# Side-chain replacements in a minibinder against pectate lyase

The target is a pectate lyase from Aspergillaceae, possibly a single domain of it. The site spans a face of beta strands, the adjoining loops and an N-terminal helix.

Target sequence: MKITNTLPLAFFLLASAAADAEPDKENIHPVNTVRVQLANDQSGANANKQVPTDGVKHSIDSLWGDTAVARHGVVFATSAQLTANFQNTACTISQPPKVHAELDSQRTWVSLDGGKVVELDHGFITCHHT

The binder has 78 residues, with four strands and a helix.

Starting sequence: EPFIFYEQLEINGNSFSARFFENKKLVSLFILIQDKSGQSVQIRFKKKPKNEKERKRIRKKYFKIYKIIKKIFLLLFQ

Backbone model:
Amino acid sequence: MKITNTLPLAFFLLASAAADAEPDKENIHPVNTVRVQLANDQSGANANKQVPTDGVKHSIDSLWGDTAVARHGVVFATSAQLTANFQNTACTISQPPKVHAELDSQRTWVSLDGGKVVELDHGFITCHHT
Amino acid sequence: EPFIFYEQLEINGNSFSARFFENKKLVSLFILIQDKSGQSVQIRFKKKPKNEKERKRIRKKYFKIYKIIKKIFLLLFQ
């Protein structure tokens, strides 16, 4: 049978992803990290970082401070998303008293403060296997 | 007030998620598809509307795109 209904659809996906596509082969060879995106949905900035799944608190500014979501080493974000290697993984983003966000394989995206930009100048992320 | 829409679904170990963001300054659609091997593709659309009429037009356009990509995902992984 020569009808290939999926070819135009696959091309649409590939064409749409050309500017921002990030096929991630790291999940074929899993390591003890999870890929986490911080995004500023209001500006359109985002950045992905590998976060160790070691149960240890890691500074958000330390991980993302040199990326498009940061200004002068301070991260400004609206949301977070697990973007790769997140099967059997859970993460918590915390910056008391207002920011507490939990992510896992069943909820890979979270708004940090209802779509508002949060300055994560003393925030932590902790990730572990479940 | 910003508007946020988020959806996630899974079929046979493959996942689809979509998030839509809209305020006066930006309309964006972000889609993440992950297959059961763990490989992922990210698809992003964004535009800065010039006025309220354009913002609503972009919102309608991006919502149509989201429905198409969701249908493609359902067809590929069922």

All structures and effects on binding here come from computational prediction, not measurement. Each step modifies the running best, and replacements are always in the binder.

## The N-terminal loop and strand 2

Step 1 changes P to G at position 2 and is predicted to improve binding. The proline in this loop only grazes target G114 and G115, and glycine has no lasting contact. Binder N23 and the E1 backbone gain hydrogen bonds to target Q42, perhaps because a more flexible terminus settles more easily. G2 is carried forward.

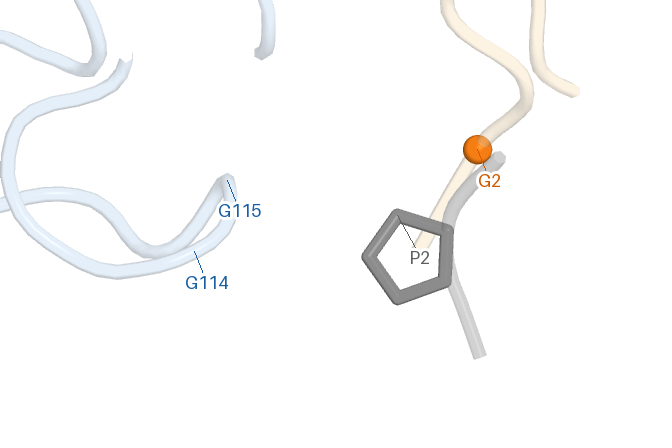
P to G at position 2 near target G114 and G115, with the old side chain gray, the new orange and target residues blue. These views use one predicted model apiece and draw its polar contacts as dashes; some don't hold up in repeat predictions, and the text doesn't count them.

In step 2, S to Y at position 15, the modelled interaction gets much stronger. Serine on strand 2 hardly reaches target F86, whereas tyrosine lies against F86, Q87 and S105. The aromatic ring probably covers loop surface that serine leaves open. Y15 joins the running best.

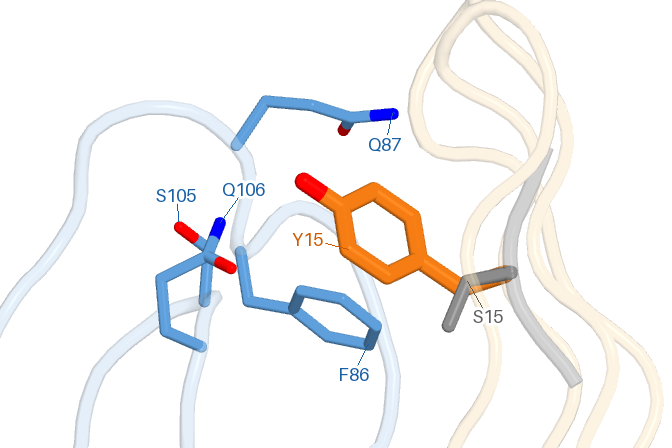
S to Y at position 15, with target F86, Q87, S105 and Q106.

## The face of the sheet

Step 3 combines R to Y at position 19, S to H at 40 and I to M at 43, and is predicted to bind far worse. Binder Y19 still meets target D41 and W109, but loses arginine's salt bridge to D41 and hydrogen bonds to Q37 and Q81. On strand 4, H40 trades bonds to the backbone of target E26 and T83 for one to R35, while M43 keeps the packing against target F11 and A15. The lost polar bonds are a plausible cause, though no replacement is isolated here.

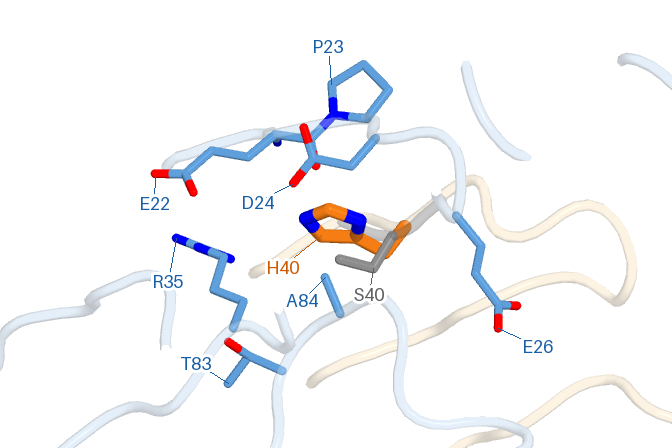
S to H at position 40, with target E26, R35, T83 and A84.

Step 4 makes Q to K at position 8, L to N at 26 and Q to Y at 42. It is predicted to destabilize the complex severely, leaving no reliable pose. In the running best, Q8 on strand 1 hydrogen-bonds to target S105 and T108, and binder Q42 to target Q37. Binder L26 only skims the surface, so the other two are likelier causes.

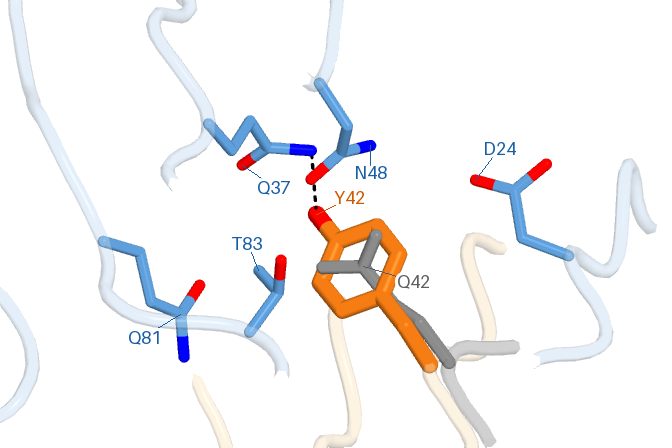
Q to Y at position 42, with target D24, Q37, N48, Q81 and T83.

## Strands 3 and 4

Step 5, Q to T at position 34, is predicted to impair binding. Glutamine on strand 3 rests against target A84 and F86 and hydrogen-bonds along the N85 to Q87 loop. The shorter, branched threonine retains only the F86 contact.

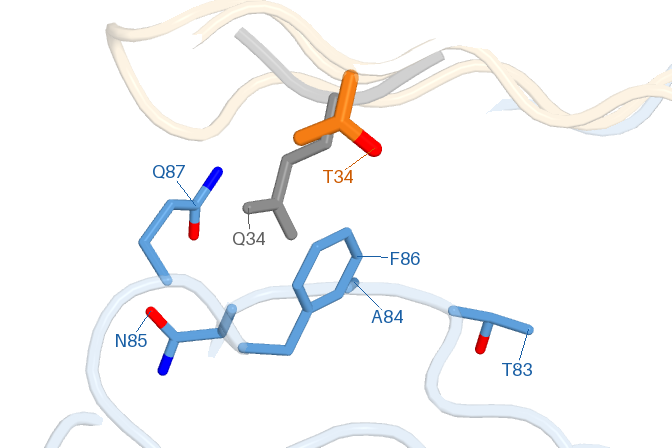
Q to T at position 34, with target T83 through Q87.

With R to Q at position 44 in step 6, predicted binding is about unchanged. Glutamine gives up the salt bridge to target D24 but preserves the backbone pairing with E22 and the hydrogen bond to N46, suggesting that the charge is dispensable. The running best keeps R44.

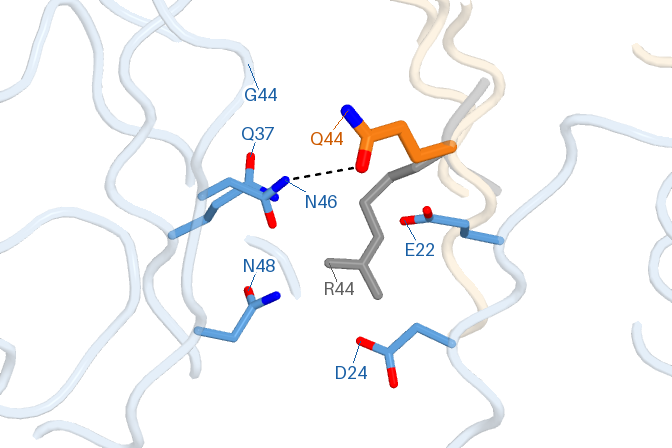
R to Q at position 44, with target E22, D24 and N46.

The modelled interaction gets weaker in step 7, Q to E at position 42 on strand 4. Glutamate exchanges a hydrogen bond to target Q37 for a salt bridge with R35 and bonds to N48 and T83. It also sits near the negative charge of target D24, which may offset those gains.

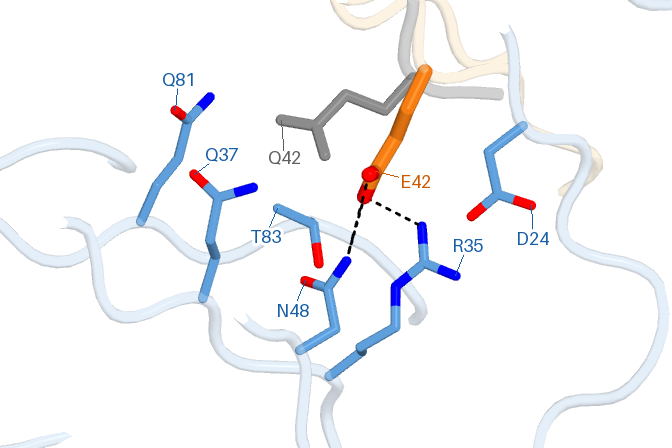
Q to E at position 42, with target D24, R35, Q37, N48 and T83.

## Around the target's N85 loop and N-terminal segment

Step 8 brings Q to S at position 34, D to I at 35 and Y to R at 62, and is predicted to diminish binding sharply. The model cannot place this variant with confidence. Binder Q34 and the D35 backbone normally bond to target Q87, and Y62 on the binder's helix to target D20, so two patches may be disturbed together.

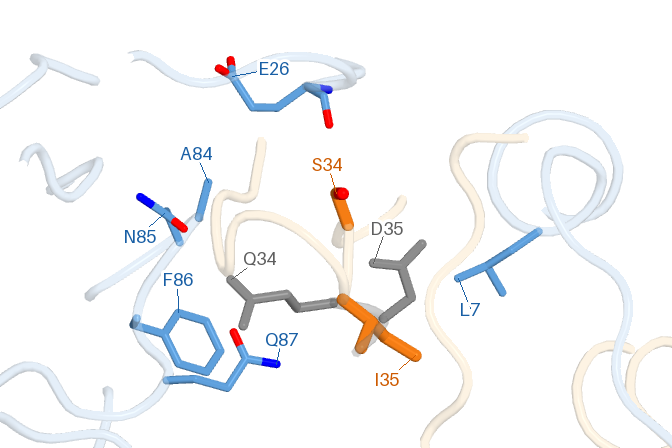
Q to S at position 34 and D to I at 35, overlaid on the running best's pose beside target A84 through Q87.

Step 9 makes S to H at position 40 alone, and the variant is predicted to bind far worse, with no dependable pose. Serine tucks against target A84 and bonds to the T83 backbone, where a ring is probably too bulky. This replacement could be enough to explain step 3.

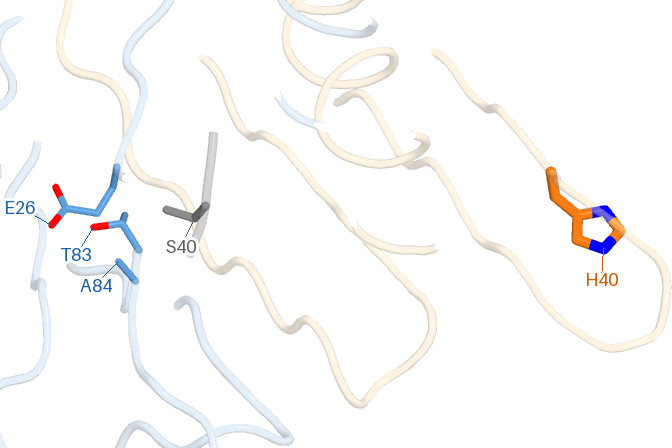
S to H at position 40, overlaid on the running best's pose with target E26, T83 and A84.

In step 10, Y to S at position 15, D to T at 35 and I to K at 43 are predicted to impair binding greatly. S15 undoes the packing from step 2, and T35 loses the backbone bond to target Q87. Lysine leaves target F11 and A15 for L14, and its charge likely suits this nonpolar helix poorly.

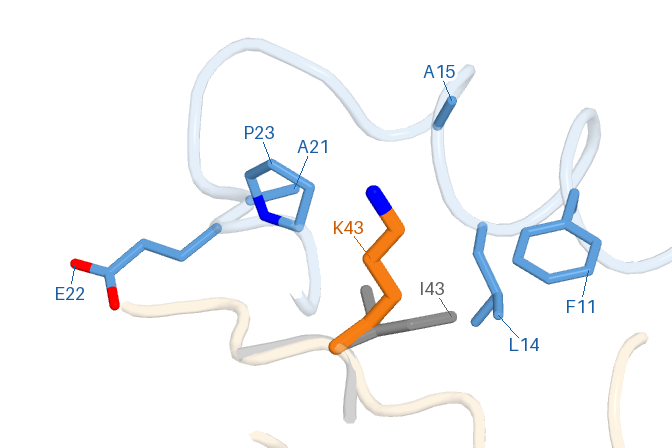
I to K at position 43, with target F11, L14 and A15.

Step 11 changes G to M at position 38, Y to W at 62 and I to M at 68, and the modelled interaction gets much weaker, its geometry uncertain. Binder G38 pairs with the backbone of target N85, perhaps leaving little room for a side chain. Tryptophan lacks the hydroxyl that tyrosine offers target D20, while binder I68 has no persistent contact to lose.

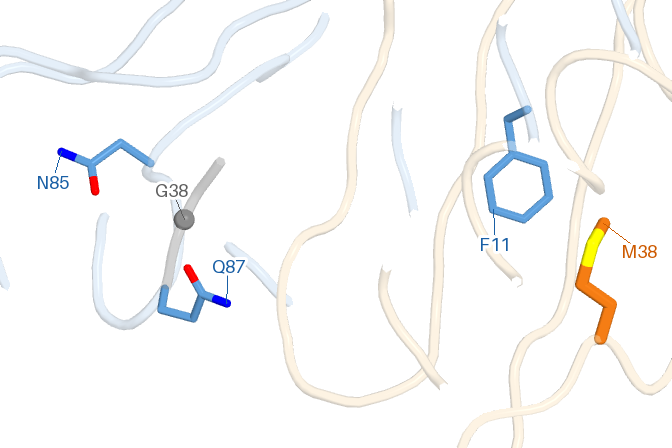
G to M at position 38, overlaid on the running best's pose with target F11, N85 and Q87.

Q to V at position 34, step 12, leaves predicted binding about the same. Valine touches only target F86, so glutamine's hydrogen bonds seem inessential. The contacts do not explain why it fares better than threonine. Q34 stays.

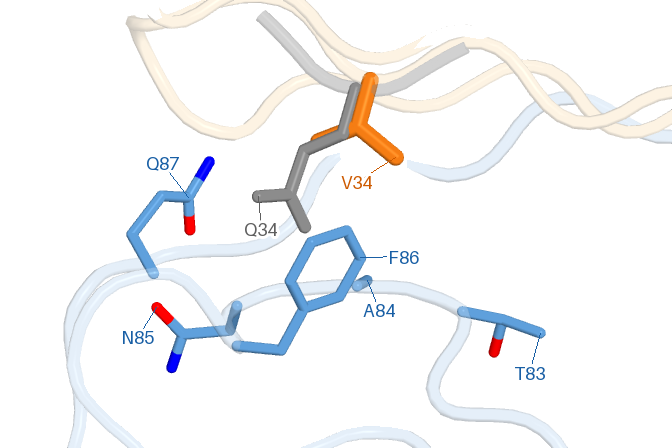
Q to V at position 34, with target T83 through Q87.

## Strand 4 and its neighbours

Step 13 combines Q to T at position 34, Q to E at 42 and R to Q at 44, and is predicted to boost binding. T34 rests on target F86, Q44 bonds to target N46, and E42 engages target R35 and N48 while still near D24. None of these helps alone, and the contacts do not clearly explain their joint effect. All three are carried forward.

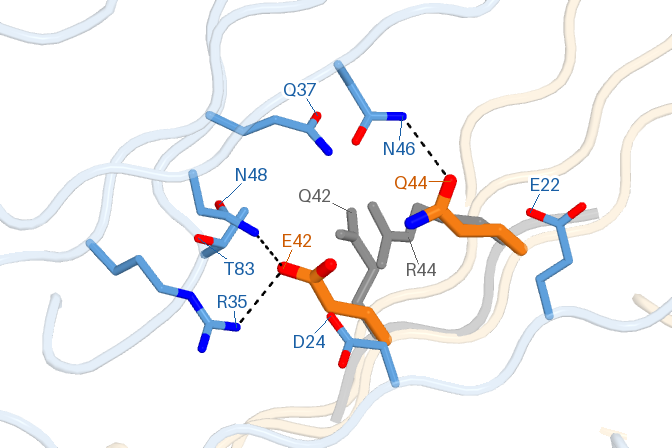
Q to E at position 42 and R to Q at 44, with target E22, D24, R35, N46 and N48.

Step 14, E to Q at position 42, is predicted to destabilize the complex. Backbone pairing with target D24 survives, but the R35 salt bridge and N48 hydrogen bond disappear. Glutamate thus appears useful alongside binder T34 and Q44, despite its cost in step 7.

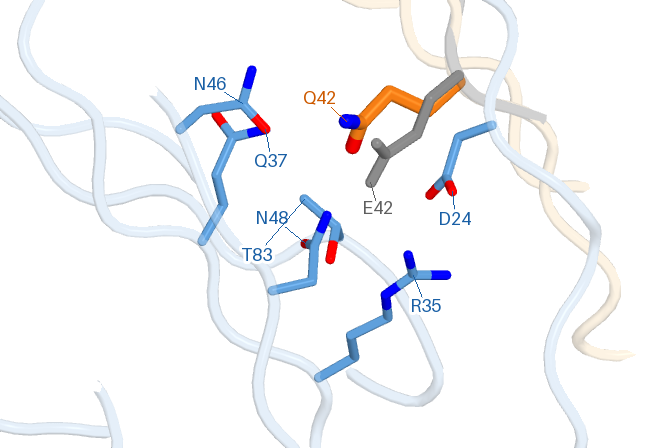
E to Q at position 42, with target D24, R35 and N48.

With Y to G at position 15, G to Y at 38 and F to K at 73, step 15 is predicted to bind far worse and yields no trustworthy pose. It removes the ring covering target F86 and adds bulk beside N85, either of which could be costly. Binder F73, on the helix, only brushes target F11.

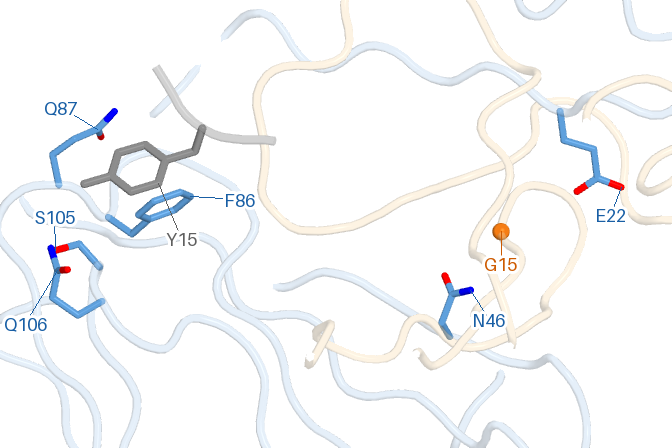
Y to G at position 15, overlaid on the running best's pose with target F86, Q87 and S105.

Step 16 makes E to N at position 1, F to T at 30 and Q to H at 39, and is predicted to diminish binding substantially. N1 keeps the backbone bond to target Q42, and H39 gains a bond to target N5 where glutamine only grazes N27. On strand 3, T30 loses phenylalanine's packing against target Q37. The salt bridge to target R35 and pairing with N85 also vanish, and these losses may act together.

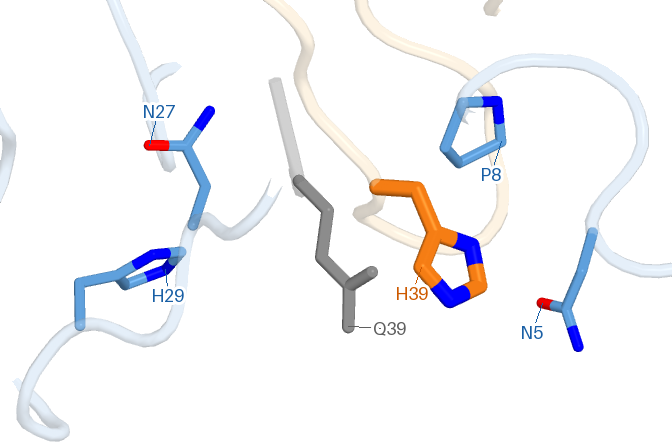
Q to H at position 39, with target N5, P8, N27 and H29.

## The whole interface

The overall best comes from step 13, carries G2, Y15, T34, E42 and Q44, and is predicted to bind far better than the start.

Final sequence: EGFIFYEQLEINGNYFSARFFENKKLVSLFILITDKSGQSVEIQFKKKPKNEKERKRIRKKYFKIYKIIKKIFLLLFQ

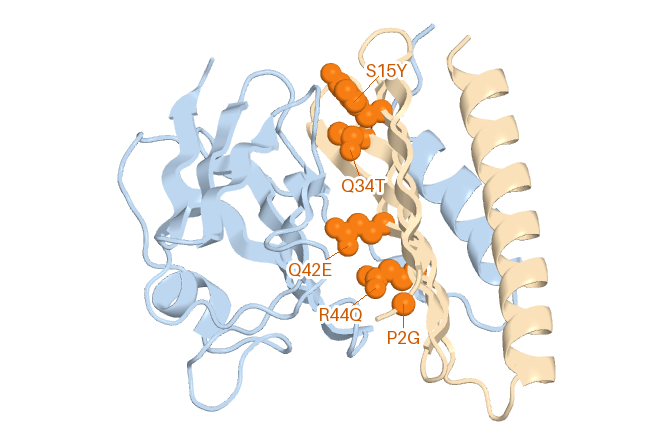
The final complex, with the target pale blue, the binder pale orange and side chains that differ from the start as orange spheres.

The predictions favor tyrosine at binder position 15 over the target's F86 loop, a small polar serine at 40 and glycine over proline at 2. Glutamate at 42, facing target R35, is favored together with binder T34 and Q44, but not alone. Position 34 also tolerates valine, and 44 needs no positive charge.

The best model also retains polar Q8 and R19 for hydrogen bonds, F30 against target Q37, G38 beside target N85, nonpolar I43 against the target's helix and Y62 at target D20. These change only in combinations, so their individual importance is less certain. The predictions argue against histidine at 40 or a small residue at 15 and, more tentatively, against bulk at 38 or charge at 43.